# Design review: a nanobody against a Desulfovibrionaceae ABC transporter subunit

The starting design is a 122-residue nanobody modelled against a putative ABC transport system ATP-binding protein from Desulfovibrionaceae. All structures and outcomes here come from computation, with no affinity measured.

Target sequence: MTDTSLISLKDITREYVQGDNVTKVLRGVTLDILQNSFVALTGSSGSGKSTLLHILGLLDRPTAGTYTLNGSLVGTMDDDELSGLRNASFGFVFQSFYLVPYISALENVLLPGLYGPESRKALTERAEDLLNRVGLGDRSSFRPSQLSGGQQQRVALARALINRPSIIFADEPTGQLDSSTSTEIMELLSKIHDVGKTVVIVTHDEDTAAYASTHIHLTDGRIADV

Starting nanobody: QVQLQESGGGLVQAGGSLRLSCAASGNISRYFYAGWYRQAPGKERELVAGILYIGTTFYADSVKGRFTISRDNAKNTVYLQMNSLKPEDTAVYYCAVAKDFYNMFLERYAYWGQGTQVTVSS

In silico complex, binder last:
Amino acid sequence: MTDTSLISLKDITREYVQGDNVTKVLRGVTLDILQNSFVALTGSSGSGKSTLLHILGLLDRPTAGTYTLNGSLVGTMDDDELSGLRNASFGFVFQSFYLVPYISALENVLLPGLYGPESRKALTERAEDLLNRVGLGDRSSFRPSQLSGGQQQRVALARALINRPSIIFADEPTGQLDSSTSTEIMELLSKIHDVGKTVVIVTHDEDTAAYASTHIHLTDGRIADV
Amino acid sequence: QVQLQESGGGLVQAGGSLRLSCAASGNISRYFYAGWYRQAPGKERELVAGILYIGTTFYADSVKGRFTISRDNAKNTVYLQMNSLKPEDTAVYYCAVAKDFYNMFLERYAYWGQGTQVTVSS
């Protein structure tokens, strides 16, 4: 393999200090994520998998170690550079959906794009197209309270795509869904991967993890052999 | 790194008004989001009002029409004007800012003030 990794982590640690206590959540994580891969990060509750996903997604900084994205060291970037990179490169889906409850589905899909270069008209047209692609074209004016959990996650998926990211991160994307709805959401993620996106999921569920071709198991803040 | 300090809380009779201020130590004009939250005893913290850098605002249904969020970038301050106060508005009010969109939902990655008490008497 002559290609460089999309993401390369070396000896990543994450520690939280509260008073005199230090909690070591990640204890030296080295891994690569290849472009166009579908990766599942697995492990028990407390293994550090969500913390690792937040670091991969630039939502959190590591305590130590190096992070390279597309060959560039992330650790040398200031907060403005990191925010720009995150908003341009990454989309996110979370177990709790994290929709703004007082605005419509369409408005929720638009939010990550509002600081980008596109006109509001172009952004709105793309948001409508994305809602159609996730099967919610007829519900663009609905607020989250008018949507099922599966429909809210479909809105979150559309939102994750608004900035045309290269990577989708999903933290327990089916954790609040029944089995048939979970299958539908994972099939949407698979279609996103099939058109060239890299997909990284965090899950403790074996059926969800089975959608990924690459599996990385975390135990006590370290990569475990599978 | 930004530090936030709320002020303007206190005791007020029902029907009265208060204006909360959230002064920031850093430049908040570069932040995607600023918001006011509240937490009554024994309840979860809830969103009251939010304002995006581009000026878009949104409000909880329980306060819409009574509360107004605004910001003054020159003063690095976010305001919450609270009119027609009700005893149900009694809570500790917190200001928060988030650097980008996703941090507005991930509370540990947003910057928070220490809170200011608002008490509305009947």

Numbering runs sequentially along each chain, without an antibody scheme.

The nanobody's CDR3 supplies much of the interface. Its Phe101 rests against target Leu111, Pro112 and Arg159, while its Tyr102, Phe105 and Leu106 cover a hydrophobic patch that includes target Leu59, Phe92, Phe94 and Tyr98. Binder Arg30 and Lys99 pair with target Asp80, and binder Asp100 with target Arg86. CDR1 and CDR2 meet target Leu114 and Tyr115, and the framework lies against the target's own Tyr102.

Each round makes one or more swaps in the parent, the best design up to that point.

## CDR2 and the flanks of CDR3

Round 1 makes Tyr53→Trp/Phe105→Trp/Tyr109→Asp, and predicted affinity falls sharply. Both tryptophans keep the old contacts, with Trp53 in CDR2 also reaching target Leu114 and Trp105 in CDR3 hydrogen-bonding to the backbone of target Tyr98. Further along CDR3, Tyr109 hydrogen-bonds to target His54 and lies against Leu59 and Asp60. Aspartate gives this up and puts a negative charge beside target Asp60. Repulsion is a plausible cause, though the swaps are not separated. The starting design remains the parent.

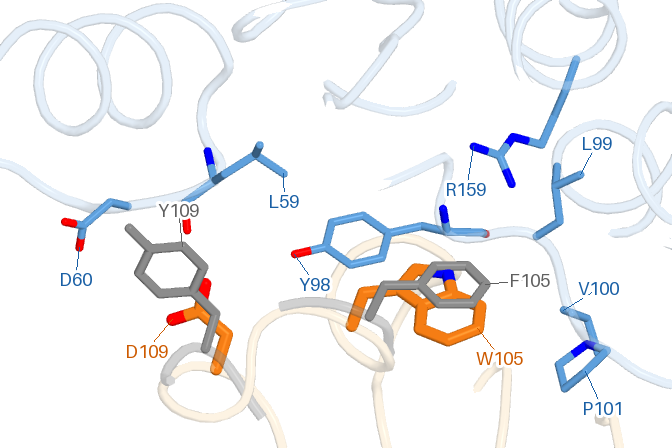
Phe105→Trp and Tyr109→Asp near target Leu59, Asp60, Tyr98 and Val100, with old side chains in gray, new ones in orange and target residues in blue. Throughout, dashed lines are the polar contacts of just the one model drawn; the discussion ignores those that don't recur across predictions.

Round 2, Thr56→Phe/Lys99→Arg/Tyr109→Arg, is predicted to bind better. Arg109 trades the tyrosine's contact with target His54 for a salt bridge to Asp60 and a hydrogen bond to the Leu59 backbone. Arg99 bridges to target Asp79 as well as Asp80 and reaches Ser83. In CDR2, Phe56 grazes target Ile103, Glu107 and Arg120, where threonine has no lasting contact. No swap can take sole credit, but both rounds fit a preference for positive charge near target Asp60. All three swaps carry forward.

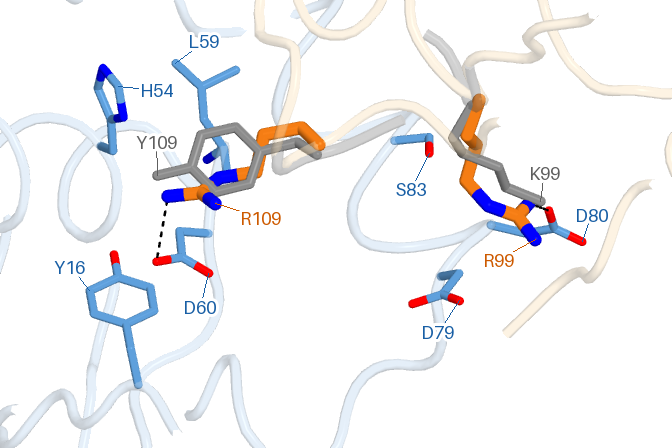
Tyr109→Arg and Lys99→Arg with target His54, Leu59, Asp60, Asp79 and Asp80.

## The hydrophobic patch under CDR3

Round 3 tries Leu106→Val, which the calculation disfavors. Leucine spans target His54, Leu59 and Tyr98, whereas valine reaches only Leu59. Both are hydrophobic, so the loss probably reflects valine's shorter reach across the patch. Leu106 stays.

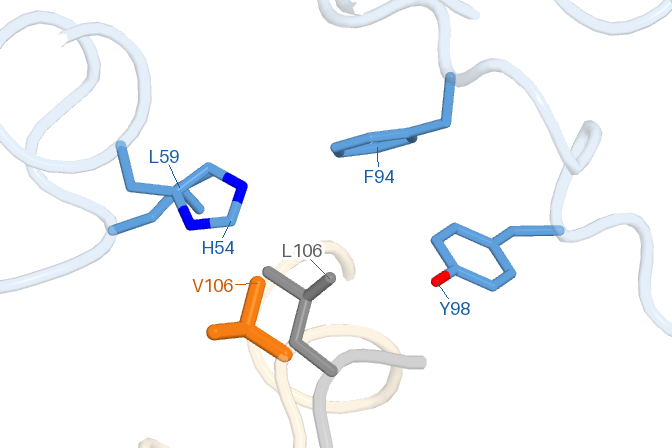
Leu106→Val among target His54, Leu59, Phe94 and Tyr98.

In round 4, Phe56→Lys/Phe101→Asn/Tyr102→Leu is expected to be a weaker binder. Lys56 gains a salt bridge to target Glu107, but the small, polar Asn101 keeps only target Pro112, losing Leu111 and Arg159. Binder Leu102 still touches target Phe92 and exchanges Phe94 for Leu59, but it cannot make the tyrosine's hydrogen bond to the Phe92 backbone. The lost aromatic surface may outweigh the new charge pair. None of these swaps is kept.

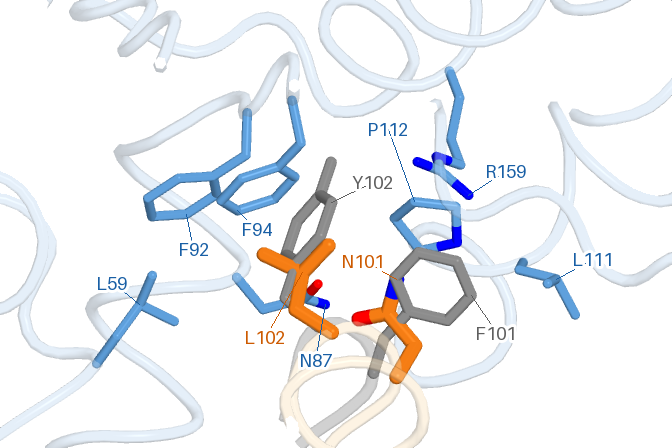
Tyr102→Leu and Phe101→Asn with target Phe92, Phe94, Leu111, Pro112 and Arg159.

With Phe105→Ile in round 5, predicted affinity rises. Phenylalanine lies against target Tyr98 and Val100, and isoleucine retains only Tyr98. Nearby, binder Tyr102 gains contact with target Arg86 and loses Phe94. The gain belongs to this single swap, although the contacts do not explain it. Ile105 joins the parent.

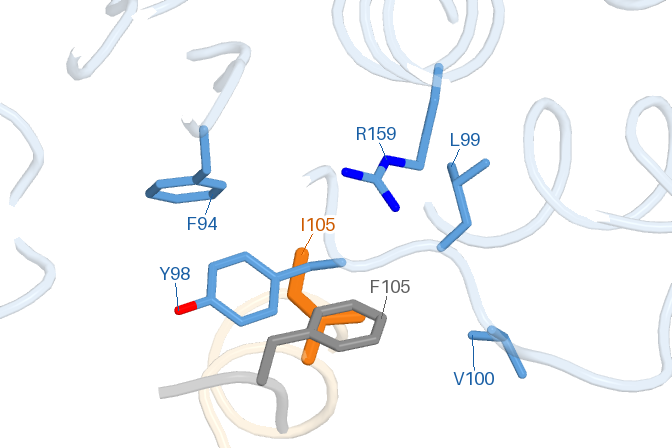
Phe105→Ile beside target Phe94, Tyr98 and Val100.

## CDR2 and the charged helix beside CDR3

Round 6 combines Ile54→Val/Asn103→Glu/Arg108→Gly and leaves predicted affinity about level. Glu103 turns a faint contact with target Arg86 into a salt bridge, while Val54 loosens CDR2's hold on target Leu114. Gly108 gives up only a glancing touch on target His54. Binder Phe56 also settles against target Glu107, Leu111 and Arg120. Gains and losses may cancel, and the parent is unchanged.

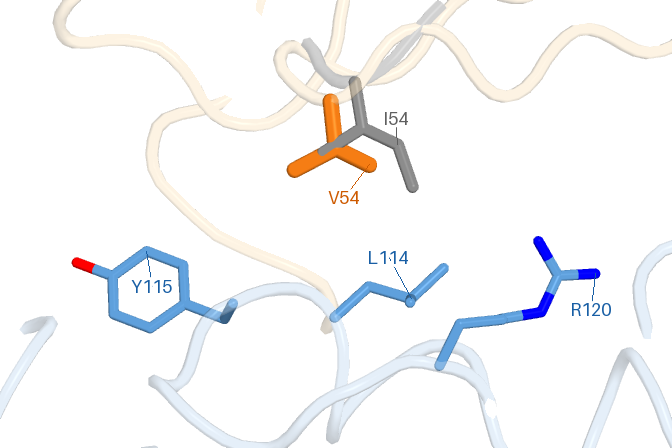
Ile54→Val near target Leu114, Tyr115 and Arg120.

Round 7, Tyr53→Arg/Asn103→Glu/Arg108→Gly, is favored by the calculation. Glu103 again pairs with target Arg86, and Gly108 again sits clear of the target. Tyr53 has no stable contact in the parent, whereas Arg53 hydrogen-bonds to the backbone of target Tyr115. Binder Leu52 now meets target Leu114, and binder Phe56 meets target Glu107 and Arg120. The difference from round 6 could come from adding Arg53, keeping Ile54, or both. This design becomes the parent.

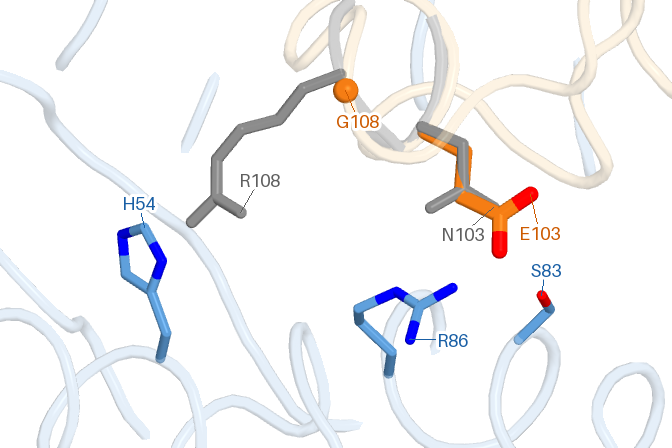
Asn103→Glu and Arg108→Gly with target His54, Ser83 and Arg86.

Round 8 makes the reversion Arg99→Lys, with essentially no change in predicted binding. Lysine loses the salt bridge to target Asp79 but still touches that residue and pairs with Asp80. Either positive side chain seems adequate here, which suggests that the gain in round 2 owes more to the other swaps. The parent keeps Arg99.

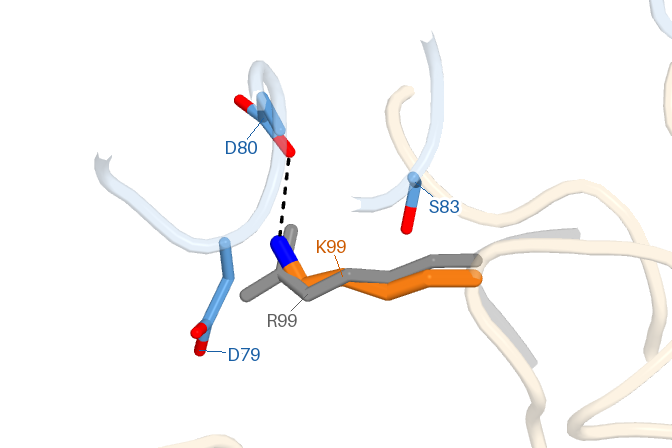
Arg99→Lys beside target Asp79, Asp80 and Ser83.

## The hydrophobic face of CDR2

Round 9 introduces Leu52→Ser and is predicted to bind far worse. Leucine sits against target Leu114, which the small, polar serine only brushes. Contacts also disappear in CDR3, including binder Arg109's salt bridge to target Asp60 and binder Tyr102's contact with target Arg86. Leu52 may therefore help seat the nanobody as a whole, and it is retained.

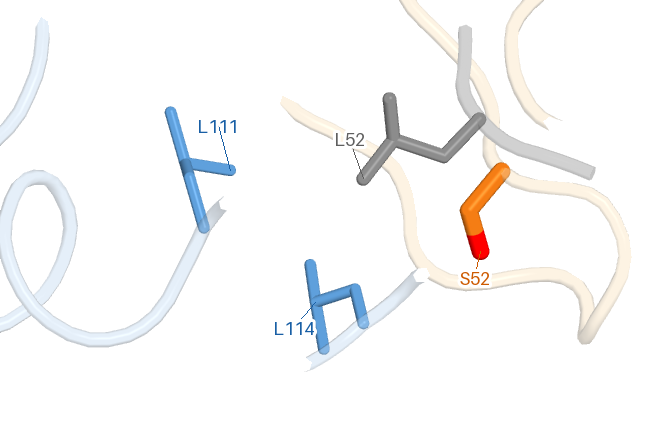
Leu52→Ser next to target Leu111 and Leu114.

For Phe58→Tyr in round 10, the calculation shows no clear preference. Either ring lies against target Val100 and Ile103, so the added hydroxyl appears tolerated without contributing. Phe58 stays.

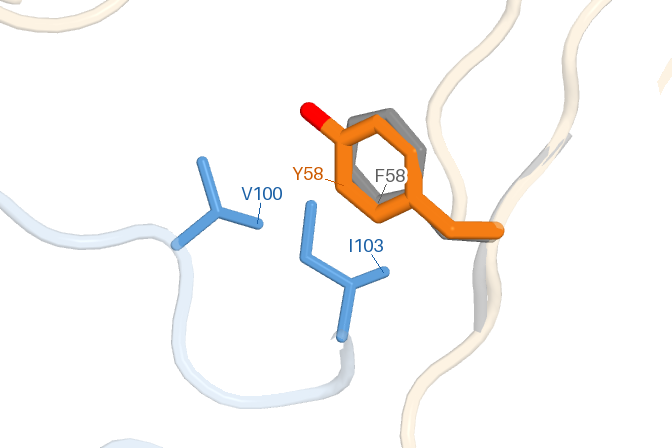
Phe58→Tyr with target Val100 and Ile103.

## Around target Leu114, Tyr115 and Arg86

Round 11, Phe32→Arg/Leu52→Phe/Arg99→Lys, is strongly disfavored by the calculation. In CDR1, Phe32 covers target Leu114 and Tyr115; arginine keeps Tyr115 and hydrogen-bonds to its backbone but leaves Leu114. Phe52 spreads from target Leu114 onto Leu111 and Tyr115. Meanwhile, binder Ile54 loses target Leu114, and binder Asp100 loses its hydrogen bond to target Asn87. Lys99 again drops the bridge to target Asp79, but that swap is neutral alone, so suspicion falls on positions 32 and 52. The parent stands.

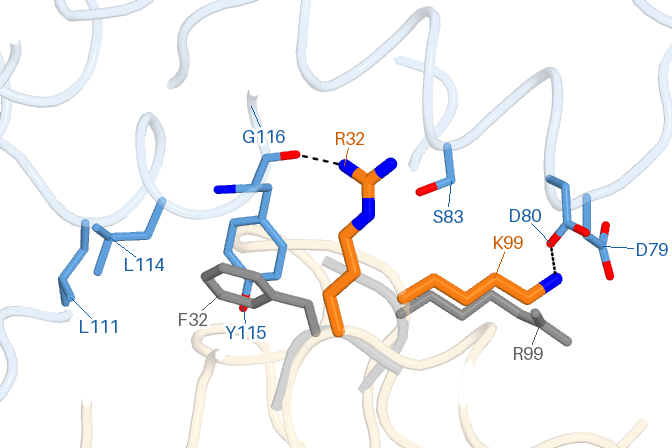
Arg99→Lys and Phe32→Arg with target Asp79, Asp80, Leu114 and Tyr115.

Round 12 makes Phe32→Leu/Tyr59→Leu/Asp100→Asn, and the result is expected to be a much weaker binder. Asp100 pairs with target Arg86, hydrogen-bonds to Ser83 and Asn87, and touches Tyr115. Neutral asparagine only skims target Ser83 and Arg86. The salt bridges from binder Arg99 to target Asp80 and from binder Glu103 to target Arg86 also vanish. Leu32 loses target Leu114, while binder position 59 in CDR2 hardly meets target Tyr102 with either side chain. The broken polar network is a likely cause, but Leu32 may share the blame. The swaps are dropped.

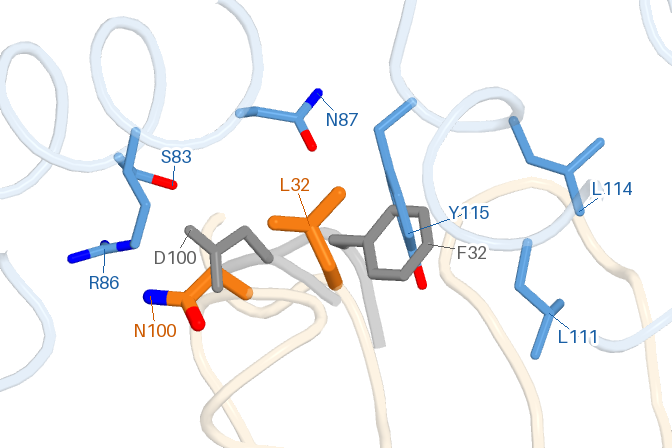
Asp100→Asn and Phe32→Leu with target Ser83, Arg86, Asn87, Leu114 and Tyr115.

With Leu52→Phe/Glu103→Asn/Leu106→Phe in round 13, predicted affinity falls. Both rings keep the leucines' contacts, with Phe52 adding target Leu111 and Phe106 adding target His54. Asn103 reduces the salt bridge with target Arg86 to a hydrogen bond. Either the lost charge or a poorer fit of the bulkier rings could be responsible, and the parent is kept.

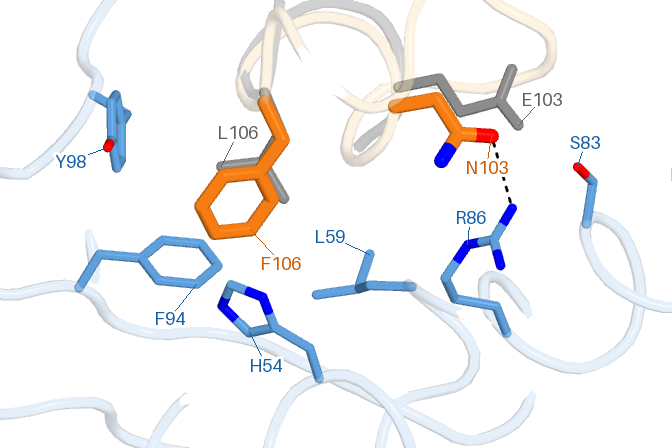
Leu106→Phe and Glu103→Asn with target His54, Leu59, Arg86, Phe94 and Tyr98.

Round 14, Leu52→Ala/Asp100→Glu/Tyr102→Phe, is predicted to bind worse. Ala52 scarcely reaches target Leu114. Glu100 preserves the salt bridge to target Arg86 and the hydrogen bond to Asn87, though not the one to Ser83. Binder Phe102 keeps target Arg86 and Phe92 and adds Leu59 and Asn87, but binder Glu103 and Arg109 lose their salt bridges. The resemblance to round 9 points to the shortened residue 52, without isolating it. The parent is unchanged.

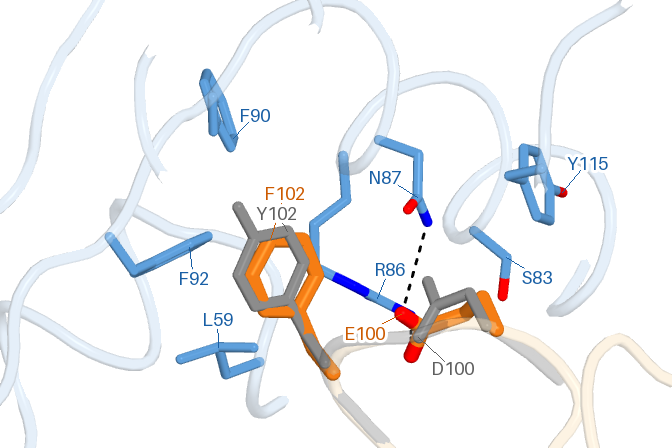
Asp100→Glu and Tyr102→Phe with target Leu59, Ser83, Arg86, Asn87 and Phe92.

## The whole interface

The best design is the one from round 7, carrying Tyr53→Arg/Thr56→Phe/Lys99→Arg/Asn103→Glu/Phe105→Ile/Arg108→Gly/Tyr109→Arg. It is predicted to bind far better than the start, and its interface is modelled with confidence.

Final nanobody: QVQLQESGGGLVQAGGSLRLSCAASGNISRYFYAGWYRQAPGKERELVAGILRIGFTFYADSVKGRFTISRDNAKNTVYLQMNSLKPEDTAVYYCAVARDFYEMILEGRAYWGQGTQVTVSS

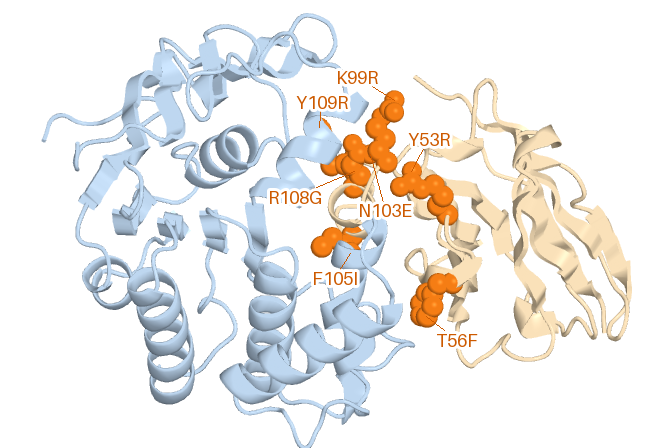
The final complex, with the target in pale blue, the nanobody in pale orange and side chains that differ from the start as orange spheres.

The predictions favor well-fitted hydrophobic side chains in two regions. Around target Leu114 and Tyr115, they support binder Leu52 most directly, with Phe32 and Ile54 alongside and either phenylalanine or tyrosine at nearby position 58. In CDR3, they favor isoleucine over phenylalanine at 105, leucine at 106 and, on the evidence of combined swaps, aromatic rings at 101 and 102.

Around these regions, the favored designs match the target's charges. They place arginine or lysine at binder 99 by target Asp80, arginine at binder 109 by target Asp60, and binder Asp100 and Glu103 by target Arg86. Binder Arg53 adds a hydrogen bond to the target backbone.

The clearest things to avoid are serine at binder 52 and valine at 106. Combined swaps also argue against an acid at 109, a neutral residue at 100, and other replacements of Phe32 or Leu52. Bulk alone is a poor guide, since several designs whose larger rings touch more of the target are still predicted to bind worse.